The target is a CxxH/CxxC protein: MNKVNITAHTYVCELPETIQNQIFQECKDTFKSLAFPVDIQEQLDNVKGCKMCDLEDTINVQKYYTK

The starting antibody Fv, numbered sequentially along each chain: VH: QVQLVQSGAEVKKPGSSVKVSCKASGGSLSDSLISWVRQAPGQGLEWMGWILVRYGTANYAQKFQGRVIITADESSNTAYMELNSLKSEDTAVYYCAKSKVKYNGDILLALADYFEIWGQGTMVTVSS VL: DIVLTQTPLSLPVSLGDQASISCRSSQSVLASNGKTQLHWYLQKPGQSPKLLIYKVSNRASGVPDRFSGSGSGTDFTLKISRVEAEDLGVYFCSQGVDYTDITFGAGTKLELK

Predicted structure:
């Protein structure tokens, strides 16, 4: 697994798969109190296409950034 | 610039229902969160619930669960709040308010839990 | 529900004074995205509330820089550096840390002495 320099412009799909799944779960958890159509919660591909900066209001992205 | 215009004042008897409308102009409601907030005379603000207009899904404050129905009609660019089984303590000004929502595809990315745009308010008086 | 306690409930001032309004939450309003979901509104007499400050310290569009917000944890403050007549009214804090169950403080009335 190659180390990835993670910045605001890094795409989620460029990250290790375990990190992608963690990000996806955190996105789901942020709005878990809201009623959604059931299938929206299963759409990892929509998160994979985001840059990290697209998630700045969804999750705490700062913990993922490398120096 | 989006504006929210509400229906006119209403006088209701206890036990009846009221339905207040909130029409947007200058923009679409489709990518909006619309809340209903009330204020009894001389009192503070009380959040009743909101609707995620894109999906037509509503969330209600527990105090109002079972008595309030919040809906939206995208074709008329109008949101509605219906309050059932009215009591005198439901006498208040009812506001609709808009928050921003951001999506990427079907994923909700951002939701503002603060209200940037408010309607003018609708006075609902419940008296015998 | 998260209770927001505002102090004072009434704040008499002279024009040109500095004013300070406190909002204390019964529990954390730090959301899982790292944003603190504490906001401020002004309701002038006979008007709808208007957003002043969002996420602790961000001024809404058109809000003068004499308004500033600060705080962390459960203790938050709104300051007005020089009160003007147009600033009179009732100030509310609000929170929505879970993106539902929005609650408001009881309000602080800013009024002339």
């Amino acid at each position: 697994m190659n180390k990835v320099n993670i910045t605001a412009h890094t795409y989620v799909c460029e990250l290790p798969e375990t990190i992608q799944n963690q990000i996806f779960q955190e996105c789901k958890d942020t709005f878990k109190s809201l009623a959604f159509p059931v299938d929206i919660q299963e759409q990892l591909d929509n998160v994979k296409g985001c840059k990290m900066c697209d998630l700045e209001d969804t999750i705490n992205v700062q913990k993922y950034y490398t120096k | 610039q989006v504006q929210l215009v509400q229906s006119g004042a209403e006088v209701k008897k206890p036990g009846s229902s009221v339905k207040v409308s909130c029409k947007a102009s200058g923009g679409s409601l489709s990518d909006s969160l619309i809340s209903w907030v009330r204020q009894a005379p001389g009192q503070g603000l009380e959040w009743m619930g909101w609707i995620l207009v894109r999906y037509g899904t509503a969330n209600y404050a527990q105090k109002f669960q079972g008595r309030v129905i919040i809906t939206a009609d995208e074709s008329s660019n109008t949101a509605y709040m219906e309050l059932n089984s009215l009591k005198s303590e439901d006498t208040a000004v009812y506001y609709c308010a808009k928050s921003k929502v951001k999506y990427n595809g079907d994923i909700l990315l951002a939701l503002a839990d603060y209200f940037e745009i408010w309607g003018q308010g609708t006075m609902v008086t419940v008296s015998s | 529900d998260i209770v927001l306690t505002q102090t004072p409930l009434s704040l008499p001032v002279s024009l040109g004074d500095q004013a300070s309004i406190s909002c204390r939450s019964s529990q954390s309003v730090l959301a899982s995205n790292g944003k603190t979901q504490l906001h401020w509104y002004l309701q002038k007499p006979g008007q709808s509330p208007k957003l002043l400050i969002y996420k602790v310290s961000n001024r809404a569009s058109g809000v003068p820089d004499r308004f500033s917000g600060s705080g962390s944890g459960t203790d938050f403050t709104l300051k007005i550096s020089r009160v003007e007549a147009e600033d009179l009214g009732v100030y509310f804090c609000s929170q929505g840390v879970d993106y539902t169950d929005i609650t408001f403080g009881a309000g602080t009335k800013l009024e002339l002495k």

All structures and outcomes here come from prediction, with no binding measured.

## Mutant 1

Light-chain Ser32Gly with Gly34Pro is inferior to the starting template by the score. Ser32 hydrogen-bonds to target Thr30, while Gly34 only grazes target Asn60. The mutant cannot be placed reliably on the target; losing the hydroxyl and shifting the loop's flexibility may both contribute.

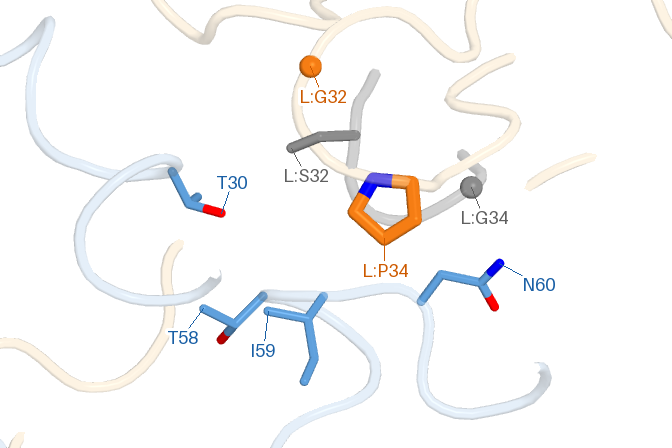
Light-chain Ser32Gly and Gly34Pro near target Thr30 and Asn60, with old side chains gray, new ones orange and target residues blue. In every panel, a dashed line is a polar contact in that particular model; a bond that most other predictions lack is treated as absent in the text.

## Mutant 2

Heavy-chain Asn104His, Ile107Thr and Ala112Leu together score as superior and become the template. His104 still rests on target Cys50, but trades a hydrogen bond to the target's Asn46 backbone for bonds to its Gly49 backbone and Asp54. Thr107 gives up target Val47 and hydrogen-bonds to Asn46, while Leu112 newly reaches target Asp57. Heavy-chain Lys102 also gains salt bridges to target Glu56 and Asp57. These additions apparently outweigh lost CDR-H2 contacts with target Leu34 through Phe36.

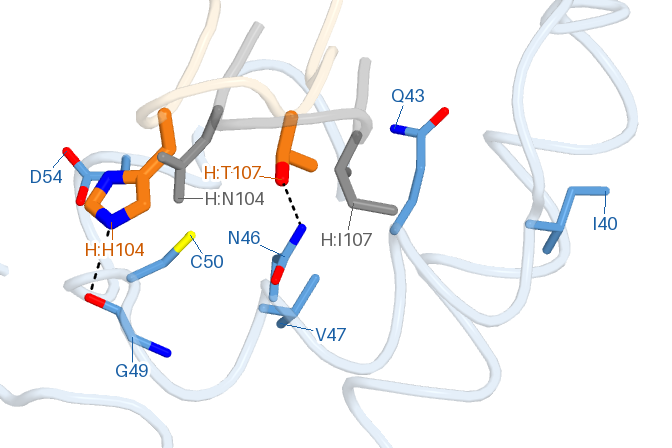
Heavy-chain Asn104His and Ile107Thr near target Asn46, Cys50 and Asp54.

## Mutant 3

Heavy-chain Tyr55Phe and Lys102Arg leave the score essentially unchanged, so the template stays. The aromatic ring moves from target Pro37 and Val38 to Phe36. Arginine keeps the salt bridge to target Asp57 but drops the one to Glu56, suggesting that either positive side chain can serve here.

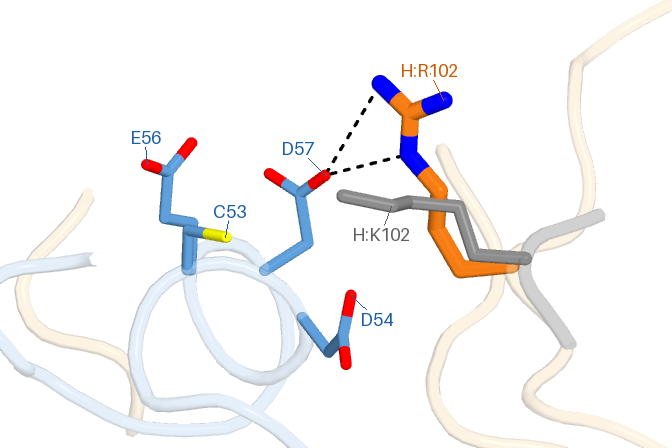
Heavy-chain Lys102Arg beside target Glu56 and Asp57.

## Mutant 4

The score rates heavy-chain Asp113Leu with light-chain Ser32Asn as superior, and both are carried forward. The contacts do not explain why: neither residue at heavy-chain 113 steadily touches the target, and light-chain 32 stays peripheral, shifting from target Thr30 toward Ile59. Removing a negative charge may help against an acidic target.

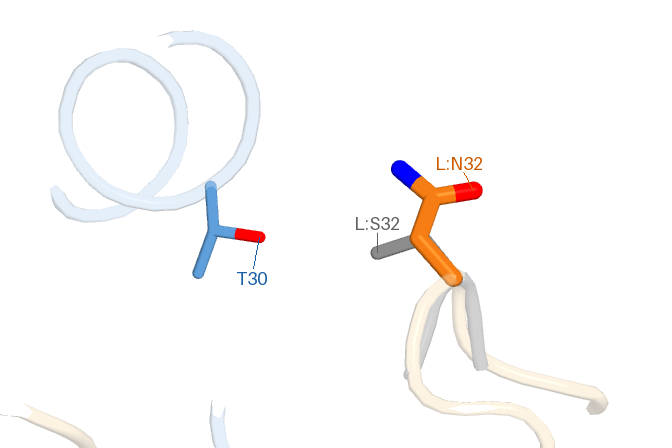
Light-chain Ser32Asn near target Thr30.

## Mutant 5

Combining heavy-chain Ala110Met with light-chain Lys35Asn and Tyr99Phe gives an inferior score. Met110 adds target Thr30 to its Asp57 contact, and Phe99 adds target Ser33 to Leu34. However, the shorter, neutral Asn35 loses lysine's salt bridge to target Asp57 and its hydrogen bond to the Glu56 backbone. The extra packing may not repay that loss.

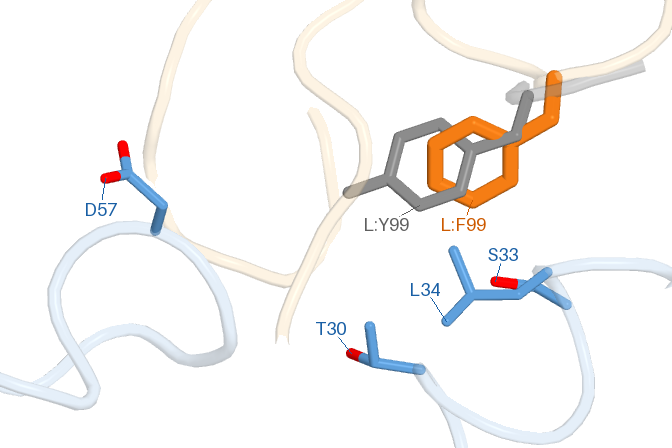
Light-chain Tyr99Phe near target Ser33 and Leu34.

## Mutant 6

Heavy-chain Leu52Met and Ala110Ser, joined by light-chain Asn33Ser, score level with the template and are not kept. Met52 lets go of target Phe36, while Ser110 stays against target Asp57. Light-chain Ser33 also touches Asp57, but lacks asparagine's hydrogen bond to that backbone and its contact with target Ile59. A new hydrogen bond from light-chain Asn32 to target Thr30 may compensate.

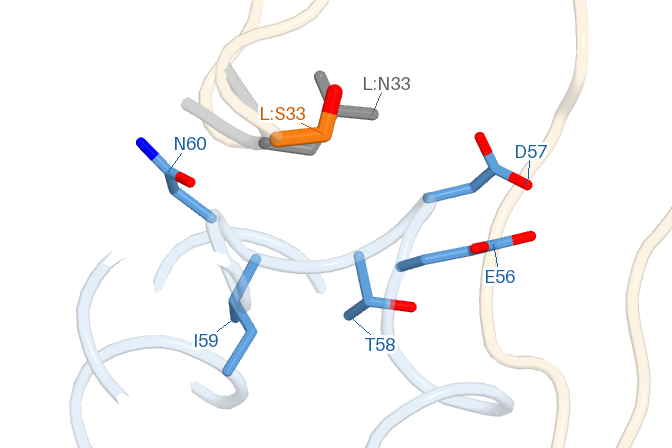
Light-chain Asn33Ser near target Asp57 and Ile59.

## Mutant 7

With heavy-chain Leu52Val and Leu109Gln plus light-chain Asn32Ser, the design is inferior by the score. Val52 still meets target Phe36, and light-chain 32 remains marginal. Gln109 keeps the backbone hydrogen bond to target Thr58, but exchanges leucine's packing against target Cys50 and Asp54 for a bond to the Asp54 backbone. A polar amide is probably a poor replacement for that hydrophobic contact.

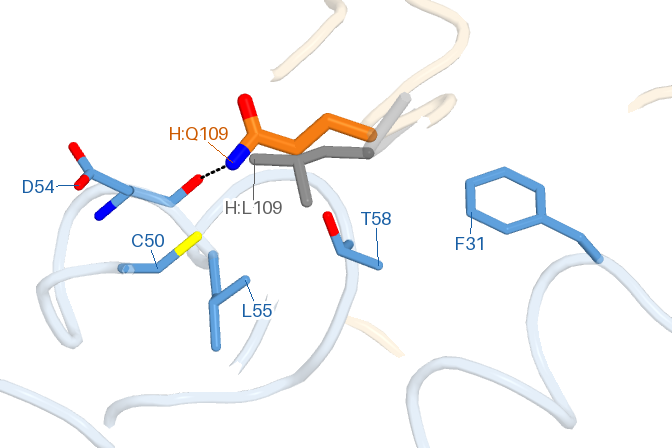
Heavy-chain Leu109Gln among target Cys50, Asp54 and Thr58.

## Mutant 8

Heavy-chain Leu111Ile and Leu112Gly also fall below the template by the score. Isoleucine, branched closer to the backbone, only brushes target Leu34, where leucine sat firmly. Glycine has no side chain to lay against target Asp57, and heavy-chain Lys102 loses its salt bridge there too. Both leucines may help seat CDR-H3.

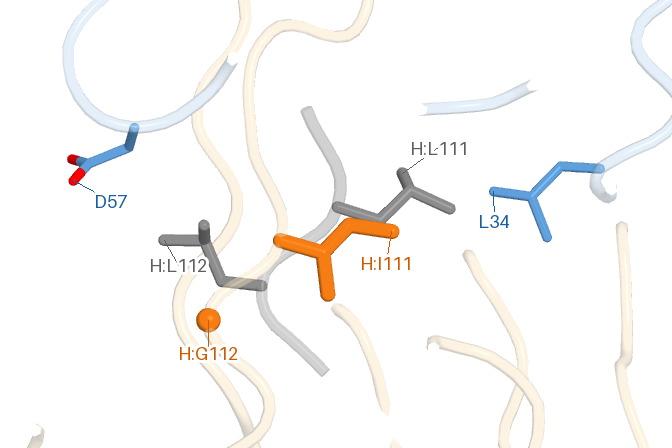
Heavy-chain Leu111Ile and Leu112Gly with target Leu34 and Asp57.

## Mutant 9

Heavy-chain His104Asn, Ala110Gly and Leu112Ile prove far inferior by the score. Asn104 largely withdraws from target Cys50, where the histidine ring rested. Gly110 scarcely reaches target Asp57, Ile112 leaves it, and light-chain Lys55 loses its salt bridge to it. Loosening several neighboring contacts at once likely accounts for the large drop.

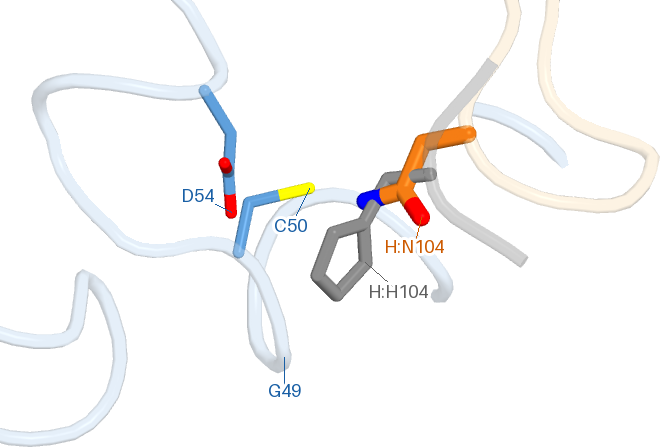
Heavy-chain His104Asn near target Gly49, Cys50 and Asp54.

## Mutant 10

The score hardly moves for heavy-chain Thr107Asn with Leu108Ile, and the template stands. Asn107 lies against target Gln43 and Asn46 without threonine's hydrogen bond to Asn46, which now bonds to heavy-chain His104. Ile108 adds target Leu34 to its Phe36 contact and makes a backbone hydrogen bond to Gln43. More contacts need not improve a prediction.

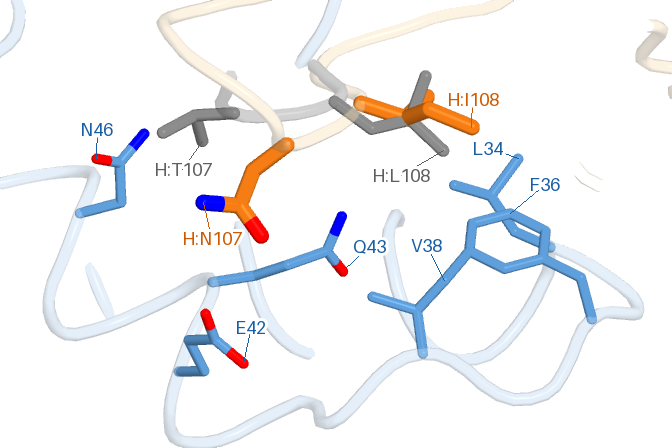
Heavy-chain Leu108Ile and Thr107Asn near target Leu34, Phe36, Gln43 and Asn46.

## Mutant 11

Heavy-chain Leu52Pro and Thr107Asp with light-chain Tyr99Val score about the same as the template, which is retained. Pro52 and Val99 preserve nonpolar contacts with target Phe36 and Leu34, respectively. Asp107 keeps the hydrogen bond to target Asn46 but brings a like charge near Glu42, and light-chain Lys55 loses its bridge to target Asp57. This combination appears to tolerate both drawbacks.

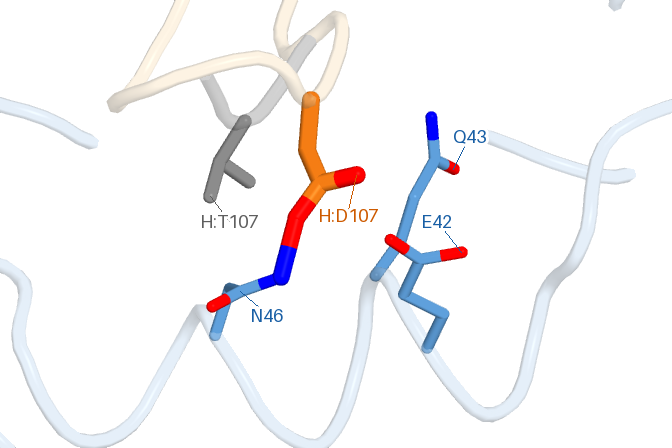
Heavy-chain Thr107Asp beside target Glu42, Gln43 and Asn46.

## Mutant 12

Paired instead with light-chain Lys35Asn and Thr100Ser, heavy-chain Thr107Asp yields an inferior score. Asp107 again approaches target Glu42, now without the Asn46 hydrogen bond. Light-chain 100 makes no lasting contact either way, while Asn35 offers target Asp57 a hydrogen bond in place of a salt bridge. Since mutant 5 shares Lys35Asn, the missing positive charge is a plausible cause.

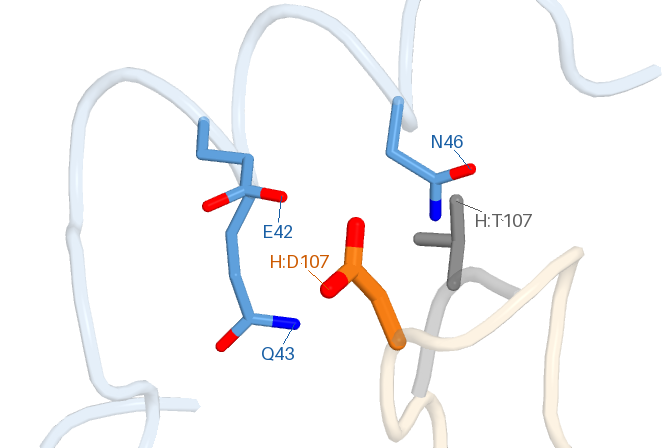
Heavy-chain Thr107Asp with target Glu42, Gln43 and Asn46.

## Mutant 13

Heavy-chain Thr107Leu and light-chain Asn33Tyr are on a par with the template by the score and are not adopted. Leu107 lies along target Gln43, Asn46 and Val47, and Tyr33 covers target Asp57 through Ile59. Each forfeits a hydrogen bond, to Asn46 and the Asp57 backbone respectively, so broader packing may simply balance the loss.

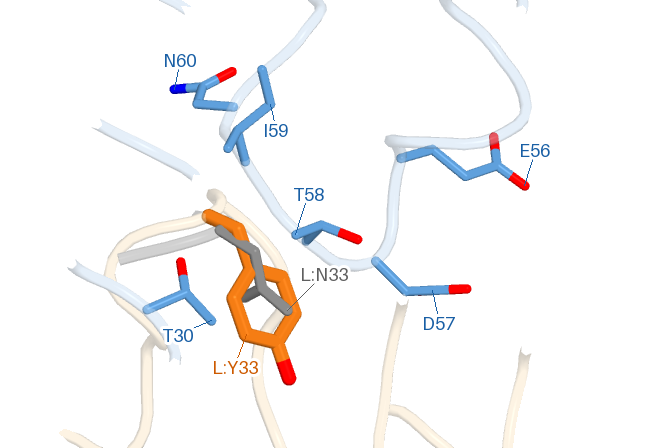
Light-chain Asn33Tyr near target Asp57, Thr58 and Ile59.

## Mutant 14

Heavy-chain Leu108Val with light-chain Asn33Ser is superior by the score and supplies the new template. Val108 touches target Leu34 as well as Phe36, and neighboring heavy-chain Leu109 gains target Phe31. Light-chain Ser33 retains only its packing on target Asp57, as in mutant 6. The compact valine may let the loop settle against the hydrophobic patch, though its effect is not isolated.

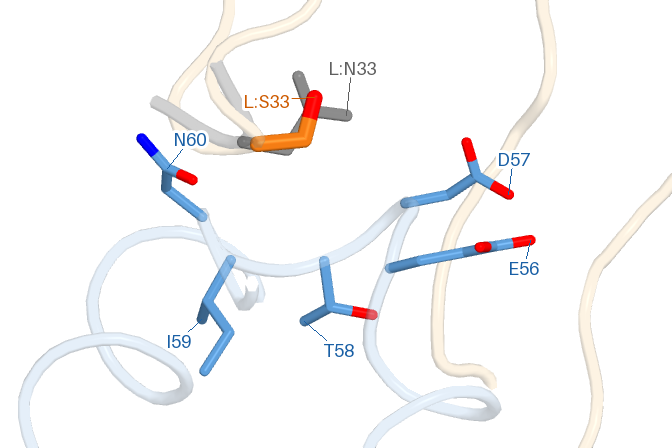
Light-chain Asn33Ser alongside target Asp57 and Ile59.

## Mutant 15

Heavy-chain Thr107Leu and Leu109Gln produce an inferior score. Leu107 swaps the hydrogen bond to target Asn46 for contact with Glu42. Gln109 keeps its backbone bond to target Thr58 but abandons Phe31, Cys50, Asp54 and Leu55, and heavy-chain Lys102 loses its bridge to target Glu56. Because mutant 13 tolerates Leu107, glutamine is the likelier cause.

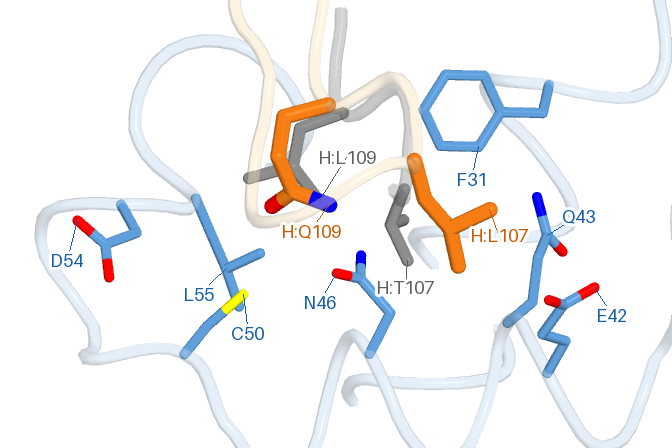
Heavy-chain Leu109Gln and Thr107Leu near target Phe31, Asn46, Cys50 and Leu55.

## Mutant 16

By the score, heavy-chain Leu111Asn with light-chain Gly34Phe is far inferior. Polar Asn111 nearly loses target Leu34. Phe34 spreads over target Asp57 through Asn60, which glycine hardly reached, but light-chain Asn32 loses its backbone bond to Asn60 and light-chain Ser33 leaves Asp57. The bulky ring may displace its own loop.

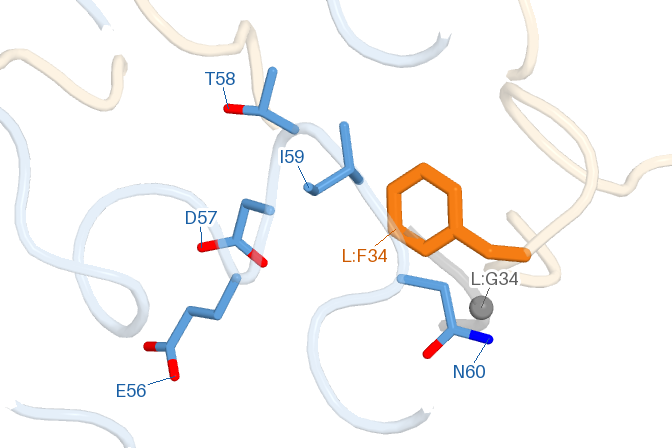
Light-chain Gly34Phe against target Asp57 through Asn60.

## Mutant 17

Heavy-chain Leu109Asn and light-chain Ser33Lys likewise score far below the template. No dependable binding arrangement emerges, so new contacts cannot be assessed. Serine's contact was only with target Asp57, whereas leucine nestled among target Phe31, Cys50, Asp54 and Leu55. Together with the glutamine mutants, this suggests that heavy-chain 109 needs a hydrophobic side chain.

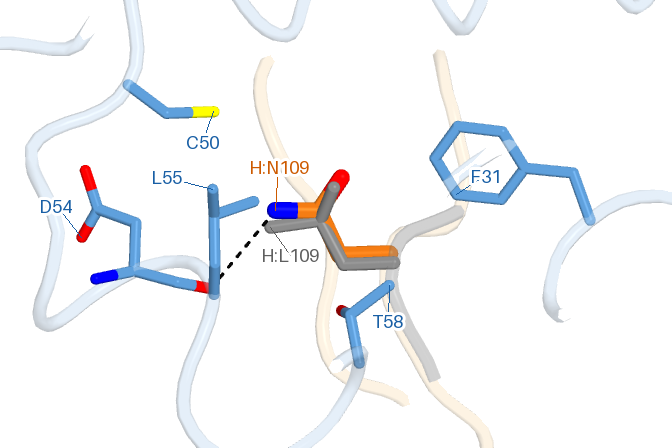
Heavy-chain Leu109Asn with target Phe31, Cys50, Asp54 and Leu55.

## Mutant 18

Heavy-chain Thr107Phe with light-chain Asp98Gly and Tyr99His comes out superior by the score, and all three are kept. Phe107 extends along target Glu42, Gln43 and Asn46, while heavy-chain His104 takes over the Asn46 hydrogen bond and heavy-chain Tyr55 gains target Phe36. Light-chain His99 replaces packing on target Ser33 and Leu34 with a hydrogen bond to Ser33. Gly98 removes a charge that had no steady partner. Any of these could contribute.

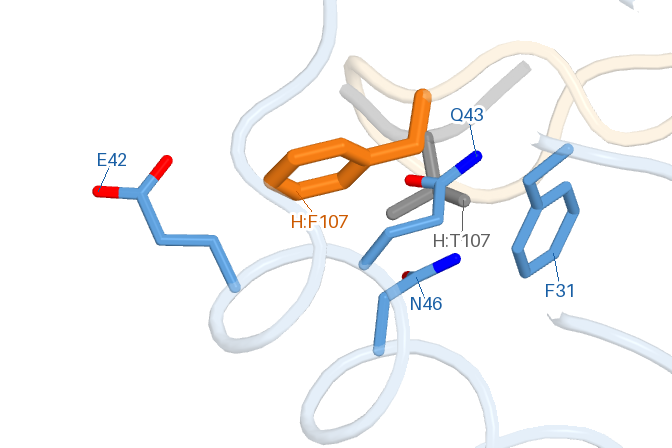
Heavy-chain Thr107Phe near target Glu42, Gln43 and Asn46.

## What the predictions favor

Mutant 18 is the best design overall, far superior to the start by the score, with a moderately confident predicted interface: VH: QVQLVQSGAEVKKPGSSVKVSCKASGGSLSDSLISWVRQAPGQGLEWMGWILVRYGTANYAQKFQGRVIITADESSNTAYMELNSLKSEDTAVYYCAKSKVKYHGDFVLALLLYFEIWGQGTMVTVSS VL: DIVLTQTPLSLPVSLGDQASISCRSSQSVLANSGKTQLHWYLQKPGQSPKLLIYKVSNRASGVPDRFSGSGSGTDFTLKISRVEAEDLGVYFCSQGVGHTDITFGAGTKLELK

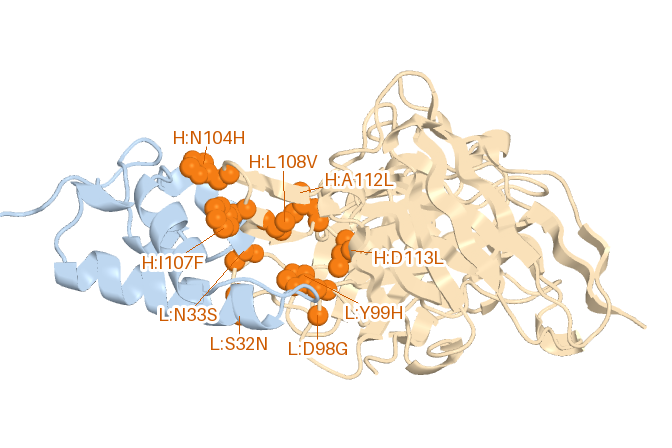
The final complex, with the target pale blue, the binder pale orange and side chains that differ from the start as orange spheres.

The predictions favor a hydrophobic CDR-H3 core. Heavy-chain Leu109 sits among target Phe31, Cys50 and Leu55, while heavy-chain Val108 and Leu111 cover the Leu34 and Phe36 patch. Heavy-chain His104 combines ring packing on target Cys50 with hydrogen bonding. Heavy-chain 107 accepts varied chemistry along the target's Glu42 to Asn46 helix, with phenylalanine in the best combination.

Target Glu56 and Asp57 call for positive partners, supplied by heavy-chain Lys102 and light-chain Lys35 and Lys55, with heavy-chain Ala110 and Leu112 packed against Asp57. At the rim, light-chain Asn32 and His99 hydrogen-bond to target Thr30 and Ser33, respectively.

Although no substitution is tested alone, the predictions argue against polar residues at heavy-chain 109 or 111, replacing heavy-chain Leu112 with glycine or isoleucine, neutralizing light-chain Lys35, and putting proline or a bulky ring at light-chain Gly34.